The target is the enamine deaminase RidA (YjgF/YER057c/UK114 family) from Kordiimonas.

Target sequence: MKQVLKTMCLAGLVAGVPGAAMAESARDRADVIVPERWKNTYENWHFAPAVKIDGRIYLSGAVATPIDGDAVAGYHRVWQRIEEILRASGASLDDIVEMTTFHTDLQAQLPDFMAVKDDYIRAPYPAWTAIGITELATPAGIAEVKVVAHVSDVVPAQ

Starting nanobody, numbered sequentially along the chain: EVQLVESGGGLVKPGGSLRLSCAASGFTISEYNMFWFRQAPGKEREFVSAISLLGRTSYADSVKGRFTISRDNAKNSLYLQMNSLRAEDTAVYYCVTADLAEEAGPVYWGQGTLVTVSS

Backbone model:
């Protein structure tokens, strides 16, 4: 079976055979999602807001920073950022299947974080890991939210 | 230059209503997330409500069901409709915008408008 498609492939696919005709990495095949407001971040800090490949959308971690010391506003800001990036990726918050959250003071911060999260994440709930950490790359950050989303390949019934 | 100018504050009795306005200049509000904050006497400023550039609204628990955030893109203005006002809603109310792309980037504040809820 492994030889059936190798002789006539025009574009992208065959794994396991070295080919001089194509240089394909996962990121070369992916949609690297950089909305206009993130262009400077992408060009200067060298990370993508999201990478979309085969219906899977991998977002960079989004850091919550308090607004005037208000953590709740900071949590709303980070979820709004995630929603904007997902929309630019052709997805919505309902497409999140997994989230990992990192908190600088987990036990004190988690009640407010959960209350805000529930405004954005409704049943059925994604997988969730929440852990306490000592610091984030952004000094003023209090939490970082890492999500993975899937866009359904299901065609609506006609 | 980014400017946010609040108006519509005043004295109102408990159970009454007010509508706050925020006129924005120097940017297009439909391209940014907008917030209402408030500061009661002797307290720190606190989150009241937000509207995302996608139109998603959110509220502090203390105001849910009583306050409604909205915007008018043609007038480049943000609004807060406040109903069933209570004494604890007495505060200076601020219009705020923050860039989504900058994790610790600048946050722009209006000058505030005073709301007093008193018998």
């Amino acid at each position: 079976m492994k030889q059936v498609l190798k002789t006539m492939c025009l574009a992208g696919l065959v794994a396991g055979v070295p080919g001089a005709a194509m240089a394909e990495s996962a990121r070369d095949r992916a949609d690297v999602i950089v909305p206009e407001r993130w262009k400077n971040t992408y060009e200067n800090w060298h990370f993508a807001p999201a990478v979309k490949i085969d219906g899977r959308i991998y977002l960079s971690g989004a850091v919550a920073t308090p607004i005037d010391g208000d953590a709740v506003a900071g949590y709303h800001r980070v979820w709004q950022r995630i929603e904007e990036i997902l929309r630019a990726s052709g997805a919505s918050l309902d497409d999140i299947v997994e989230m990992t959250t990192f908190h600088t003071d987990l036990q004190a911060q988690l009640p407010d974080f959960m209350a805000v999260k529930d405004d954005y994440i409704r049943a059925p709930y994604p997988a969730w890991t929440a852990i306490g950490i000592t610091e984030l790359a952004t000094p003023a950050g209090i939490a970082e939210v890492k999500v993975v989303a899937h866009v359904s390949d299901v065609v609506p019934a006609q | 230059e980014v400017q946010l100018v609040e108006s519509g504050g005043g004295l109102v009795k408990p159970g009454g209503s007010l509508r706050l306005s925020c006129a924005a200049s120097g940017f297009t509000i439909s391209e940014y997330n907008m917030f209402w904050f408030r500061q009661a006497p002797g307290k720190e400023r606190e989150f009241v409500s937000a509207i995302s550039l996608l139109g998603r609204t959110s509220y502090a628990d203390s105001v849910k069901g009583r306050f409604t955030i909205s915007r008018d893109n043609a007038k480049n203005s943000l609004y807060l409709q406040m109903n069933s006002l209570r004494a604890e809603d007495t505060a200076v109310y601020y219009c705020v915008t923050a860039d989504l792309a900058e994790e610790a980037g600048p946050v722009y504040w209006g000058q505030g408008t005073l709301v007093t809820v008193s018998s």

All structures and binding effects here are model predictions, and experiments might show otherwise.

## Step 1: Glu31 and Ser52

The starting nanobody, the first working design, receives Glu31 to Asp and Ser52 to Thr. The backbone of Glu31 in CDR1 hydrogen-bonds to target Arg37, and Ser52 in CDR2 rests against target Gln80.

Set against the working design, this variant is predicted to be a far weaker binder, and it is dropped. It cannot be placed reliably on the target, so no contacts explain the cost of these conservative replacements.

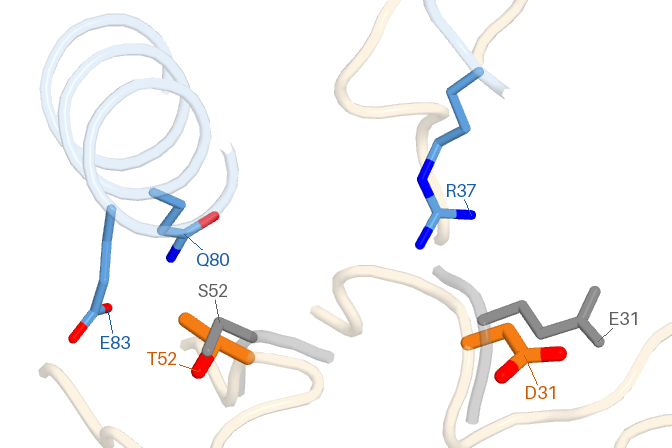
Ser52 to Thr and Glu31 to Asp, with old side chains gray, new ones orange, and target Arg37, Gln80 and Glu83 blue. Throughout, dashed lines are the polar contacts of just the one model drawn; only those that persist from model to model count as bonds in the text.

## Step 2: Ala104 and Val107

The replacements are Ala104 to Gly and Val107 to Gln, both in CDR3. Ala104 grazes target Thr65 and Thr138, while Val107 leans on target Ile67.

The binder with this pair is expected to underperform the working design and is set aside. Its position on the target is uncertain. A more flexible loop or the loss of a nonpolar neighbour for Ile67 could be responsible.

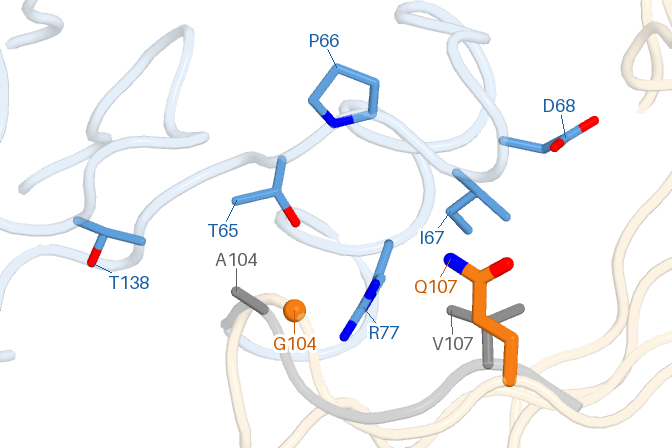
Val107 to Gln and Ala104 to Gly, with target Thr65, Ile67 and Thr138.

## Step 3: Glu31 and Leu53

Glu31 to Asp returns, now with Leu53 to Phe. Glu31 bonds through its backbone to target Arg37, and Leu53 in CDR2 lies against target Glu84.

Next to the working design, the variant is predicted to bind far worse, and neither replacement stays. No dependable bound structure emerges. Asp31 is a suspect because step 1 shares it, but it is never tested alone.

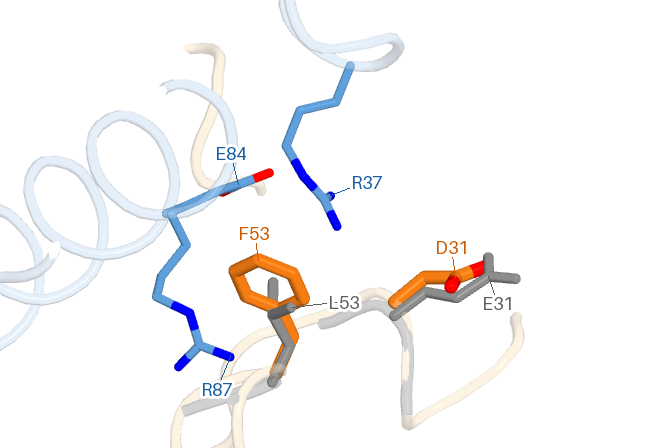
Leu53 to Phe and Glu31 to Asp, with target Arg37, Glu84 and Arg87.

## Step 4: Tyr32, Leu54 and Ala98

Each CDR takes a replacement: Tyr32 to Asp, Leu54 to Asn and Ala98 to Ile. Tyr32 skims target Arg37, Leu54 covers target Glu83 and Arg87, and Ala98 meets target Arg77.

After these changes, the binder is expected to bind much more loosely, so the working design stands. The modelled complex is too uncertain to show why.

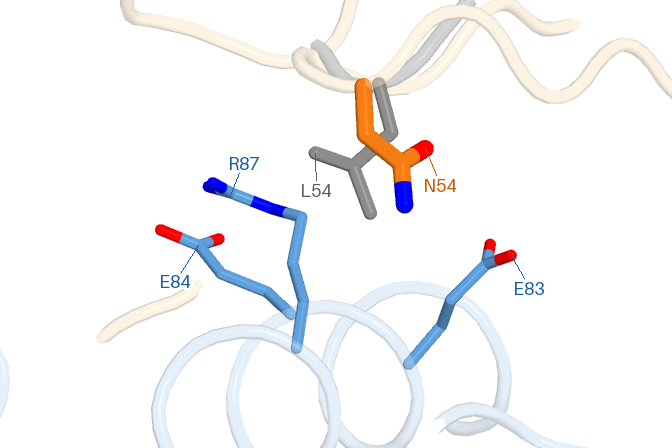
Leu54 to Asn, with target Glu83, Glu84 and Arg87.

## Step 5: Leu54 and Leu100

This step pairs Leu54 to Phe with Leu100 to Asn. Leu54 sits on target Glu83 and Arg87. In CDR3, Leu100 touches target Trp38, Gln80, Arg81 and Glu84, and its backbone hydrogen-bonds to Arg81.

Compared with the working design, the variant is a stronger binder in the prediction, and both replacements are carried forward. Phe54 extends its packing to Glu84. Asn100 no longer reaches Trp38, but keeps the Gln80 and Arg81 contacts and hydrogen-bonds to Glu84. Elsewhere, binder Trp109 gains contact with target Ile67, while binder Glu31 loses its bond to target Arg37.

A broad ring may cover the long side chains of this target helix better, and an amide may suit their charged ends. Either replacement could supply the gain.

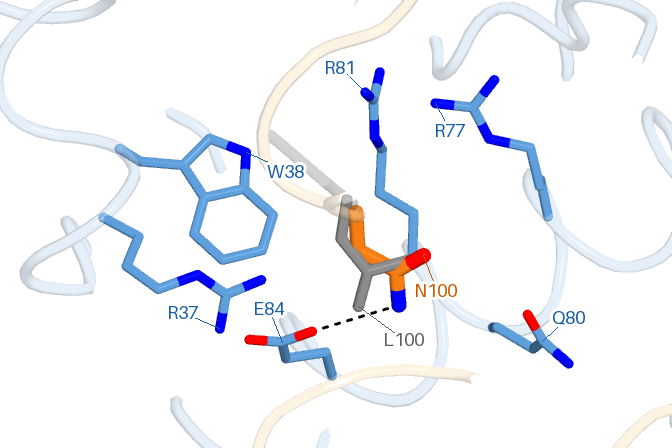
Leu100 to Asn, with target Trp38, Gln80, Arg81 and Glu84.

## Step 6: Phe35 and Glu103

Phe35 to Leu accompanies Glu103 to Asp. Phe35 in CDR1 contacts target Ile67 and Arg77. Glu103 in CDR3 lies on target Val63, forms a salt bridge with Arg81, and hydrogen-bonds to Thr138 and, through its own backbone, to Thr65.

This binder is predicted to fall far short of the working design and is discarded. Asp103 retains those interactions, whereas Leu35 only brushes target Ile67 and Ala73. Lost aromatic packing is a plausible cause, although the shorter acid may contribute.

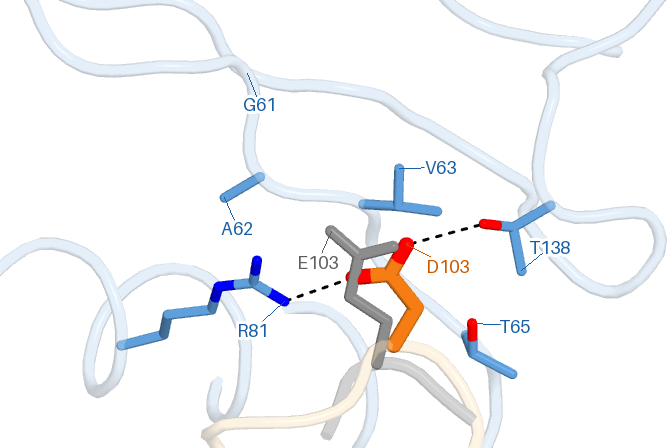
Glu103 to Asp, with target Val63, Thr65, Arg81 and Thr138.

## Step 7: Ser52 and Glu103

The replacements are Ser52 to Tyr and Glu103 to Gln. Ser52 adjoins target Gln80, and Glu103 links target Val63, Thr65, Arg81 and Thr138.

Beside the working design, the variant binds far worse in the model and is not kept. No trustworthy arrangement is found. Tyrosine might crowd the space that serine occupies, and neutral glutamine cannot form the salt bridge to Arg81.

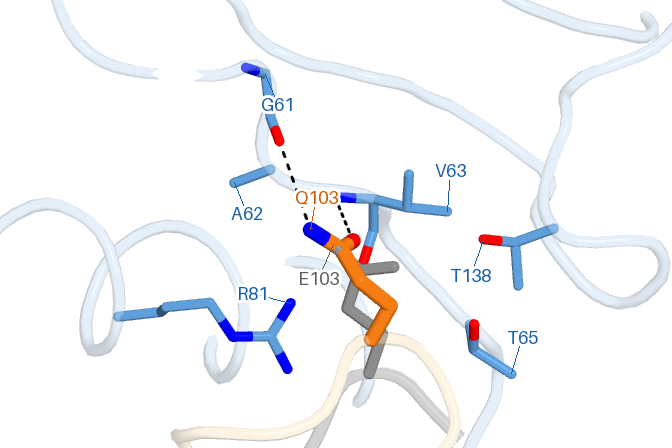
Glu103 to Gln, with target Val63, Thr65, Arg81 and Thr138.

## Step 8: Asn33 and Glu103

Asn33 to His comes with Glu103 to Thr. Asn33 in CDR1 touches and hydrogen-bonds to target Gln80, while Glu103 spans target Val63, Thr65, Arg81 and Thr138.

With these replacements, the binder is expected to hold far more loosely, and both are dropped. Its contacts cannot be read with confidence, though threonine plausibly lacks the reach and charge to stand in for glutamate.

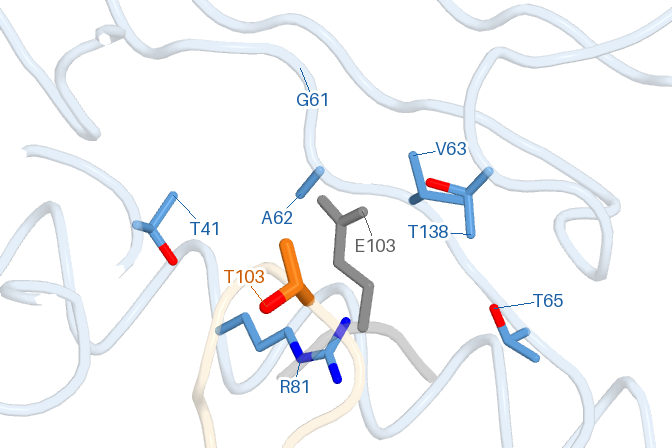
Glu103 to Thr, with target Val63, Thr65, Arg81 and Thr138.

## Step 9: Leu53, Asn100 and Ala101

This step combines Leu53 to Asn, Asn100 to Trp and Ala101 to Glu. Leu53 touches target Glu84, Asn100 engages target Gln80, Arg81 and Glu84, and Ala101 nestles against target Arg37 and Trp38.

Set against the working design, the variant is a weaker predicted binder and is left behind. The new residues make only glancing contact. Binder Glu31 regains its bond to Arg37, but binder Asp99 loses a salt bridge to that arginine, and Glu103 loses its bonds to target Thr65 and Thr138. The larger side chains may push CDR3 out of place.

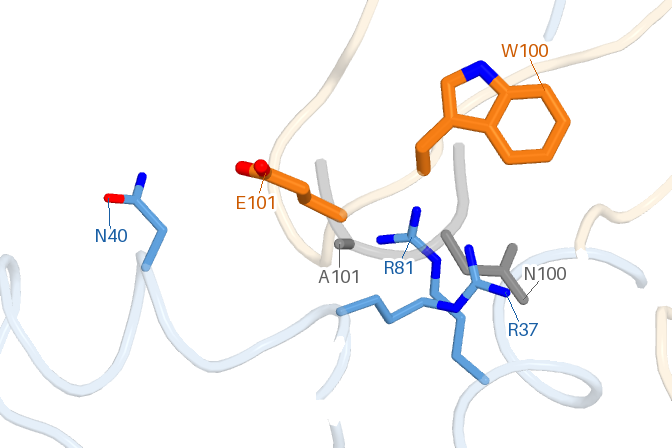
Asn100 to Trp and Ala101 to Glu, with the old binder overlaid on the new pose near target Arg37, Asn40 and Arg81.

## Step 10: Ile29, Ser58 and Ala98

The replacements are Ile29 to Phe, Ser58 to Val and Ala98 to Asp. Ile29 in CDR1 has no lasting contact with the target, Ser58 in CDR2 hydrogen-bonds to target His76, and Ala98 rests on target Arg77.

The resulting binder is predicted to outbind the working design by a wide margin, and it takes over that role. Val58 trades the hydrogen bond for packing against target His76, Asp119 and Tyr120. Asp98 stays against Arg77 and adds a salt bridge, while Phe29 remains outside the interface. Wider packing and a matched charge probably help, but their shares cannot be separated, nor an indirect effect of Phe29 excluded.

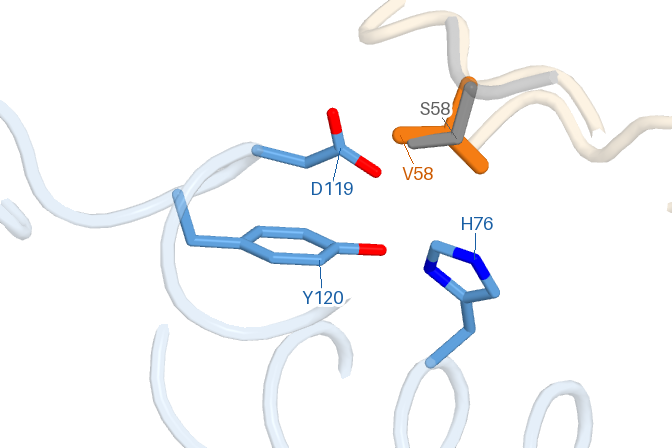
Ser58 to Val, with target His76, Asp119 and Tyr120.

## Step 11: Val58, Asn100 and Glu103

Val58 to Phe joins Asn100 to Leu and Glu103 to Asp. Val58 covers target His76, Asp119 and Tyr120. Asn100 and Glu103 both engage target Arg81, and Glu103 also reaches target Val63, Thr65 and Thr138.

Next to the working design, this variant is computed to bind far worse and is rejected. Phe58 keeps valine's partners, but Leu100 makes no stable contact, Asp103 scarcely reaches Val63, and binder Asp99 loses its bridge to target Arg37. Leu100 and Asp103 each make good contacts in earlier designs, so the combination may be what unseats CDR3.

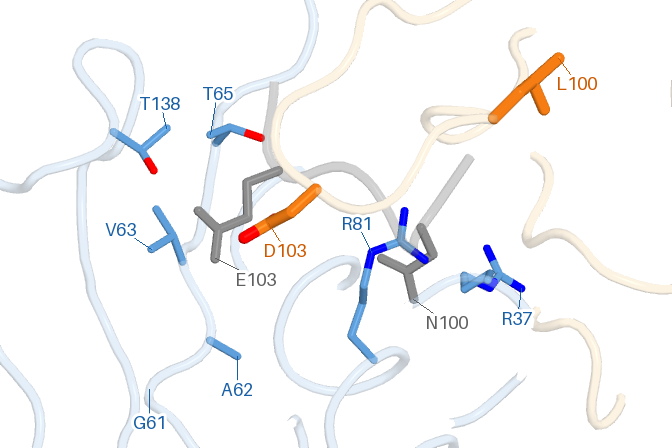
Glu103 to Asp and Asn100 to Leu, with target Arg37, Val63, Thr65, Arg81 and Thr138.

## Step 12: Asn33 and Leu53

Asn33 to His is paired with Leu53 to Asn. Asn33 hydrogen-bonds to target Gln80, and Leu53 presses on target Glu84.

After this pair, the binder is expected to bind more loosely, and the working design stays. His33 still touches Gln80 but hydrogen-bonds to Glu84 instead, Asn53 hardly meets Glu84, and binder Asn100 loses its packing against target Arg81. The new bond apparently does not repay these losses.

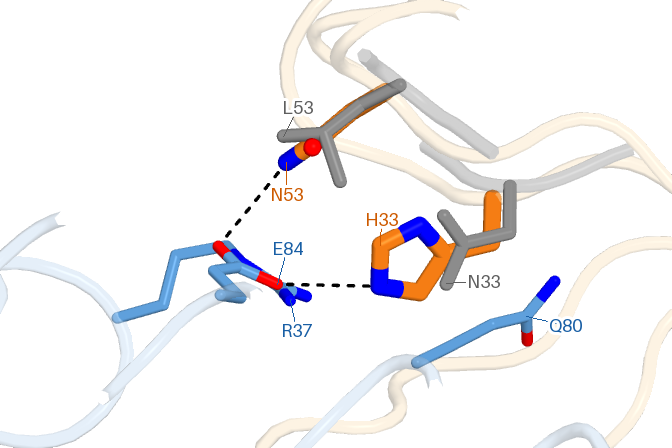
Asn33 to His and Leu53 to Asn, with target Arg37, Gln80 and Glu84.

## Step 13: Asn33 and Phe54

The replacements are Asn33 to Ala and Phe54 to Asp. Asn33 bonds to target Gln80, and Phe54 lies across target Glu83, Glu84 and Arg87.

Compared with the working design, the variant is modelled as a much weaker binder and is dropped. Ala33 only grazes Gln80, and Asp54 exchanges the ring's packing for a salt bridge to Arg87. That bridge may be a poor bargain, since it brings a negative charge near the target's glutamates. The missing bond to Gln80 could matter too.

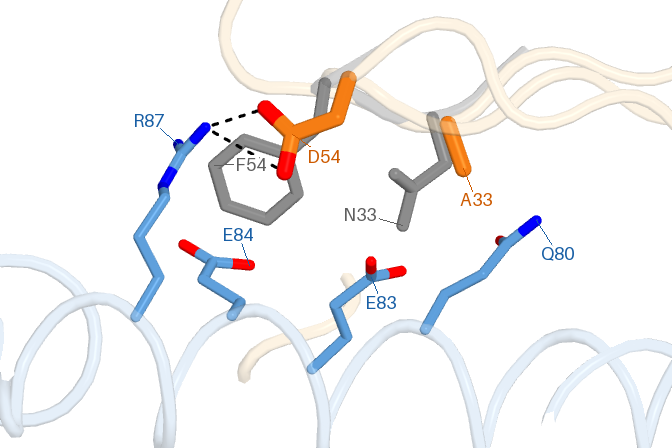
Phe54 to Asp and Asn33 to Ala, with target Gln80, Glu83, Glu84 and Arg87.

## Step 14: Ala101 and Val107

Ala101 to Asn accompanies Val107 to Ala. Ala101 fits against target Arg37 and Trp38, while Val107 now touches target Ile67 only lightly.

This binder is predicted to underperform the working design and is not retained. Asn101 leaves alanine's partners and bonds through its backbone to target Arg81, and Ala107 loses touch with the target. Binder Asn33 and Asp98 gain polar contacts, but Asp99 loses its salt bridge, and Asn100 and Glu103 lose packing. This suggests a rearranged CDR3 that fits less closely.

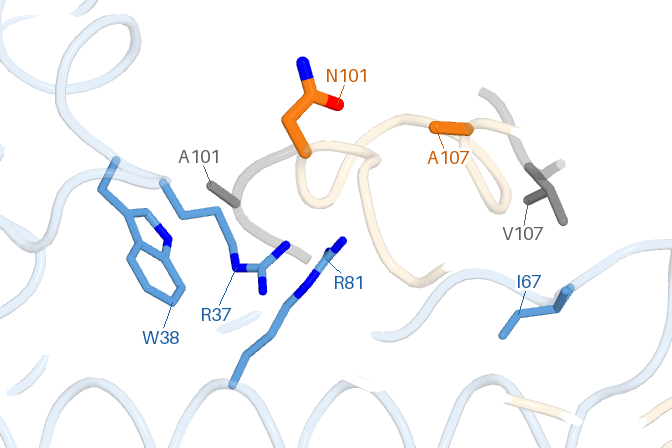
Ala101 to Asn and Val107 to Ala, with target Arg37, Trp38, Ile67 and Arg81.

## Step 15: Asn100 and Glu103

This step makes Asn100 to Asp and Glu103 to Asp. Asn100 lies against target Arg81 and bonds to it through the backbone. Glu103 forms a salt bridge with the same arginine and contacts target Val63, Thr65 and Thr138.

Relative to the working design, the variant is predicted to bind worse and is set aside. The hydrogen bonds survive, and binder Tyr32 gains contact with target Arg37, but neither aspartate packs against Arg81 or forms a salt bridge with it. Nearby negative charge seems insufficient without suitable geometry.

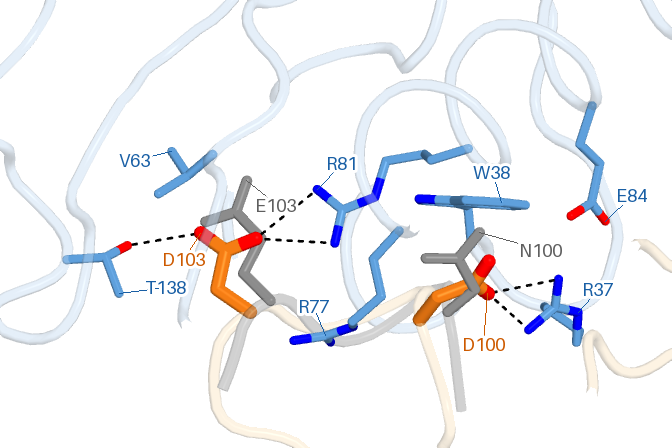
Glu103 to Asp and Asn100 to Asp, with target Val63, Arg81, Glu84 and Thr138.

## Step 16: Asn33 and Glu103

Asn33 to His now comes with Glu103 to Leu. Asn33 bonds to target Gln80, and Glu103 holds target Val63, Thr65, Arg81 and Thr138.

After these replacements, the binder is expected to bind less tightly, and neither is kept. His33 again shifts its hydrogen bond to target Glu84. Leu103 moves to target Trp45 and Phe47, while binder Asn100 and Ala101 find new hydrogen bonds. These gains probably fail to make up for glutamate's polar network, although His33 may share the cost.

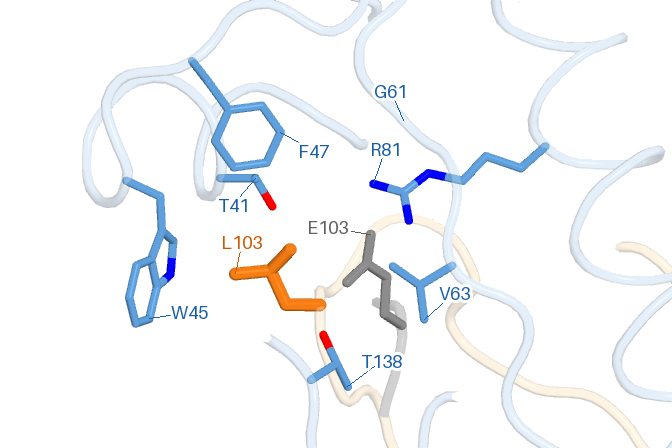
Glu103 to Leu, with target Trp45, Phe47, Val63, Arg81 and Thr138.

## Step 17: Phe35 and Glu102

The replacements are Phe35 to Tyr and Glu102 to Ser. Phe35 rests on target Ile67 and Arg77, and Glu102 in CDR3 merely skims target Arg77 and Arg81.

Set against the working design, the variant is predicted to be a roughly equivalent binder, so it is not adopted. Tyr35 touches target Ile67 and Ala73 and hydrogen-bonds to Gln80 and the backbone of Arg77, while Ser102 stays peripheral. Binder Ser52 and Asn100 gain contacts, but Leu53 leaves target Glu84. The new hydrogen bonds may do little more than replace bonds to water.

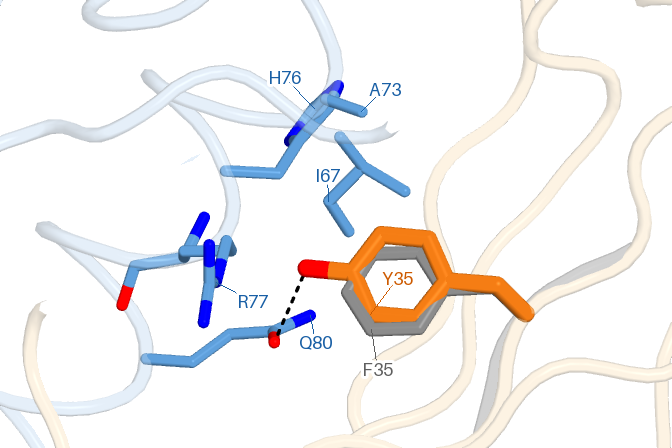
Phe35 to Tyr, with target Ile67, Ala73, Arg77 and Gln80.

## The final design and what the target favors

The best design overall comes from step 10 and is predicted to bind far better than the start, with a confidently modelled interface. It carries Ile29 to Phe, Leu54 to Phe, Ser58 to Val, Ala98 to Asp and Leu100 to Asn.

Final sequence: EVQLVESGGGLVKPGGSLRLSCAASGFTFSEYNMFWFRQAPGKEREFVSAISLFGRTVYADSVKGRFTISRDNAKNSLYLQMNSLRAEDTAVYYCVTDDNAEEAGPVYWGQGTLVTVSS

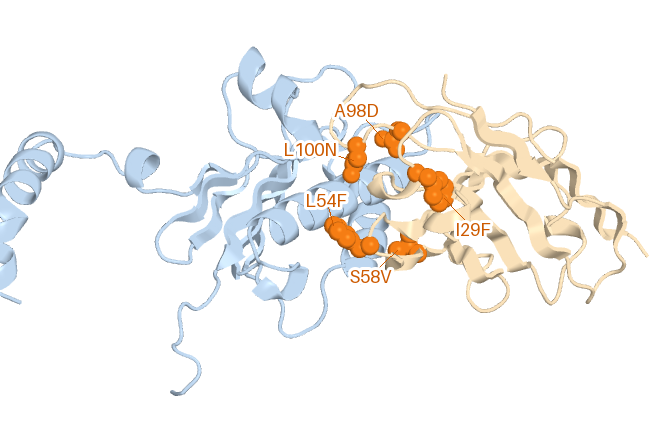
The final complex, with the target pale blue, the binder pale orange, and side chains that differ from the start as orange spheres.

The predictions favor a CDR3 whose acids reach the target's arginines: Asp98 to target Arg77, Asp99 to target Arg37, and Glu103 to target Arg81. Between these acids, they favor a compact, polar Asn100 and a small Ala101.

Along the target's helices, the preferred binder offers nonpolar surface, even against charged residues. Leu53 and aromatic Phe54 cover target Glu83, Glu84 and Arg87, and Val58 meets target His76, Asp119 and Tyr120. In CDR1, the predictions favor the Asn33 amide for target Gln80 and an aromatic ring at position 35 for target Ile67. The binder's framework, never varied here, adds packing from Phe37, Phe47 and Trp109, and salt bridges from Arg45 and Lys64 to target Asp68 and Asp119, respectively.

The predictions disfavor variants that replace Glu103, Asn33 or Leu53, enlarge Ser52 or Ala101, or remove the ring at position 35 or 54. Every replacement is tested alongside others, so these preferences are inferences, firmest where they recur, as at Glu103 and Asn33.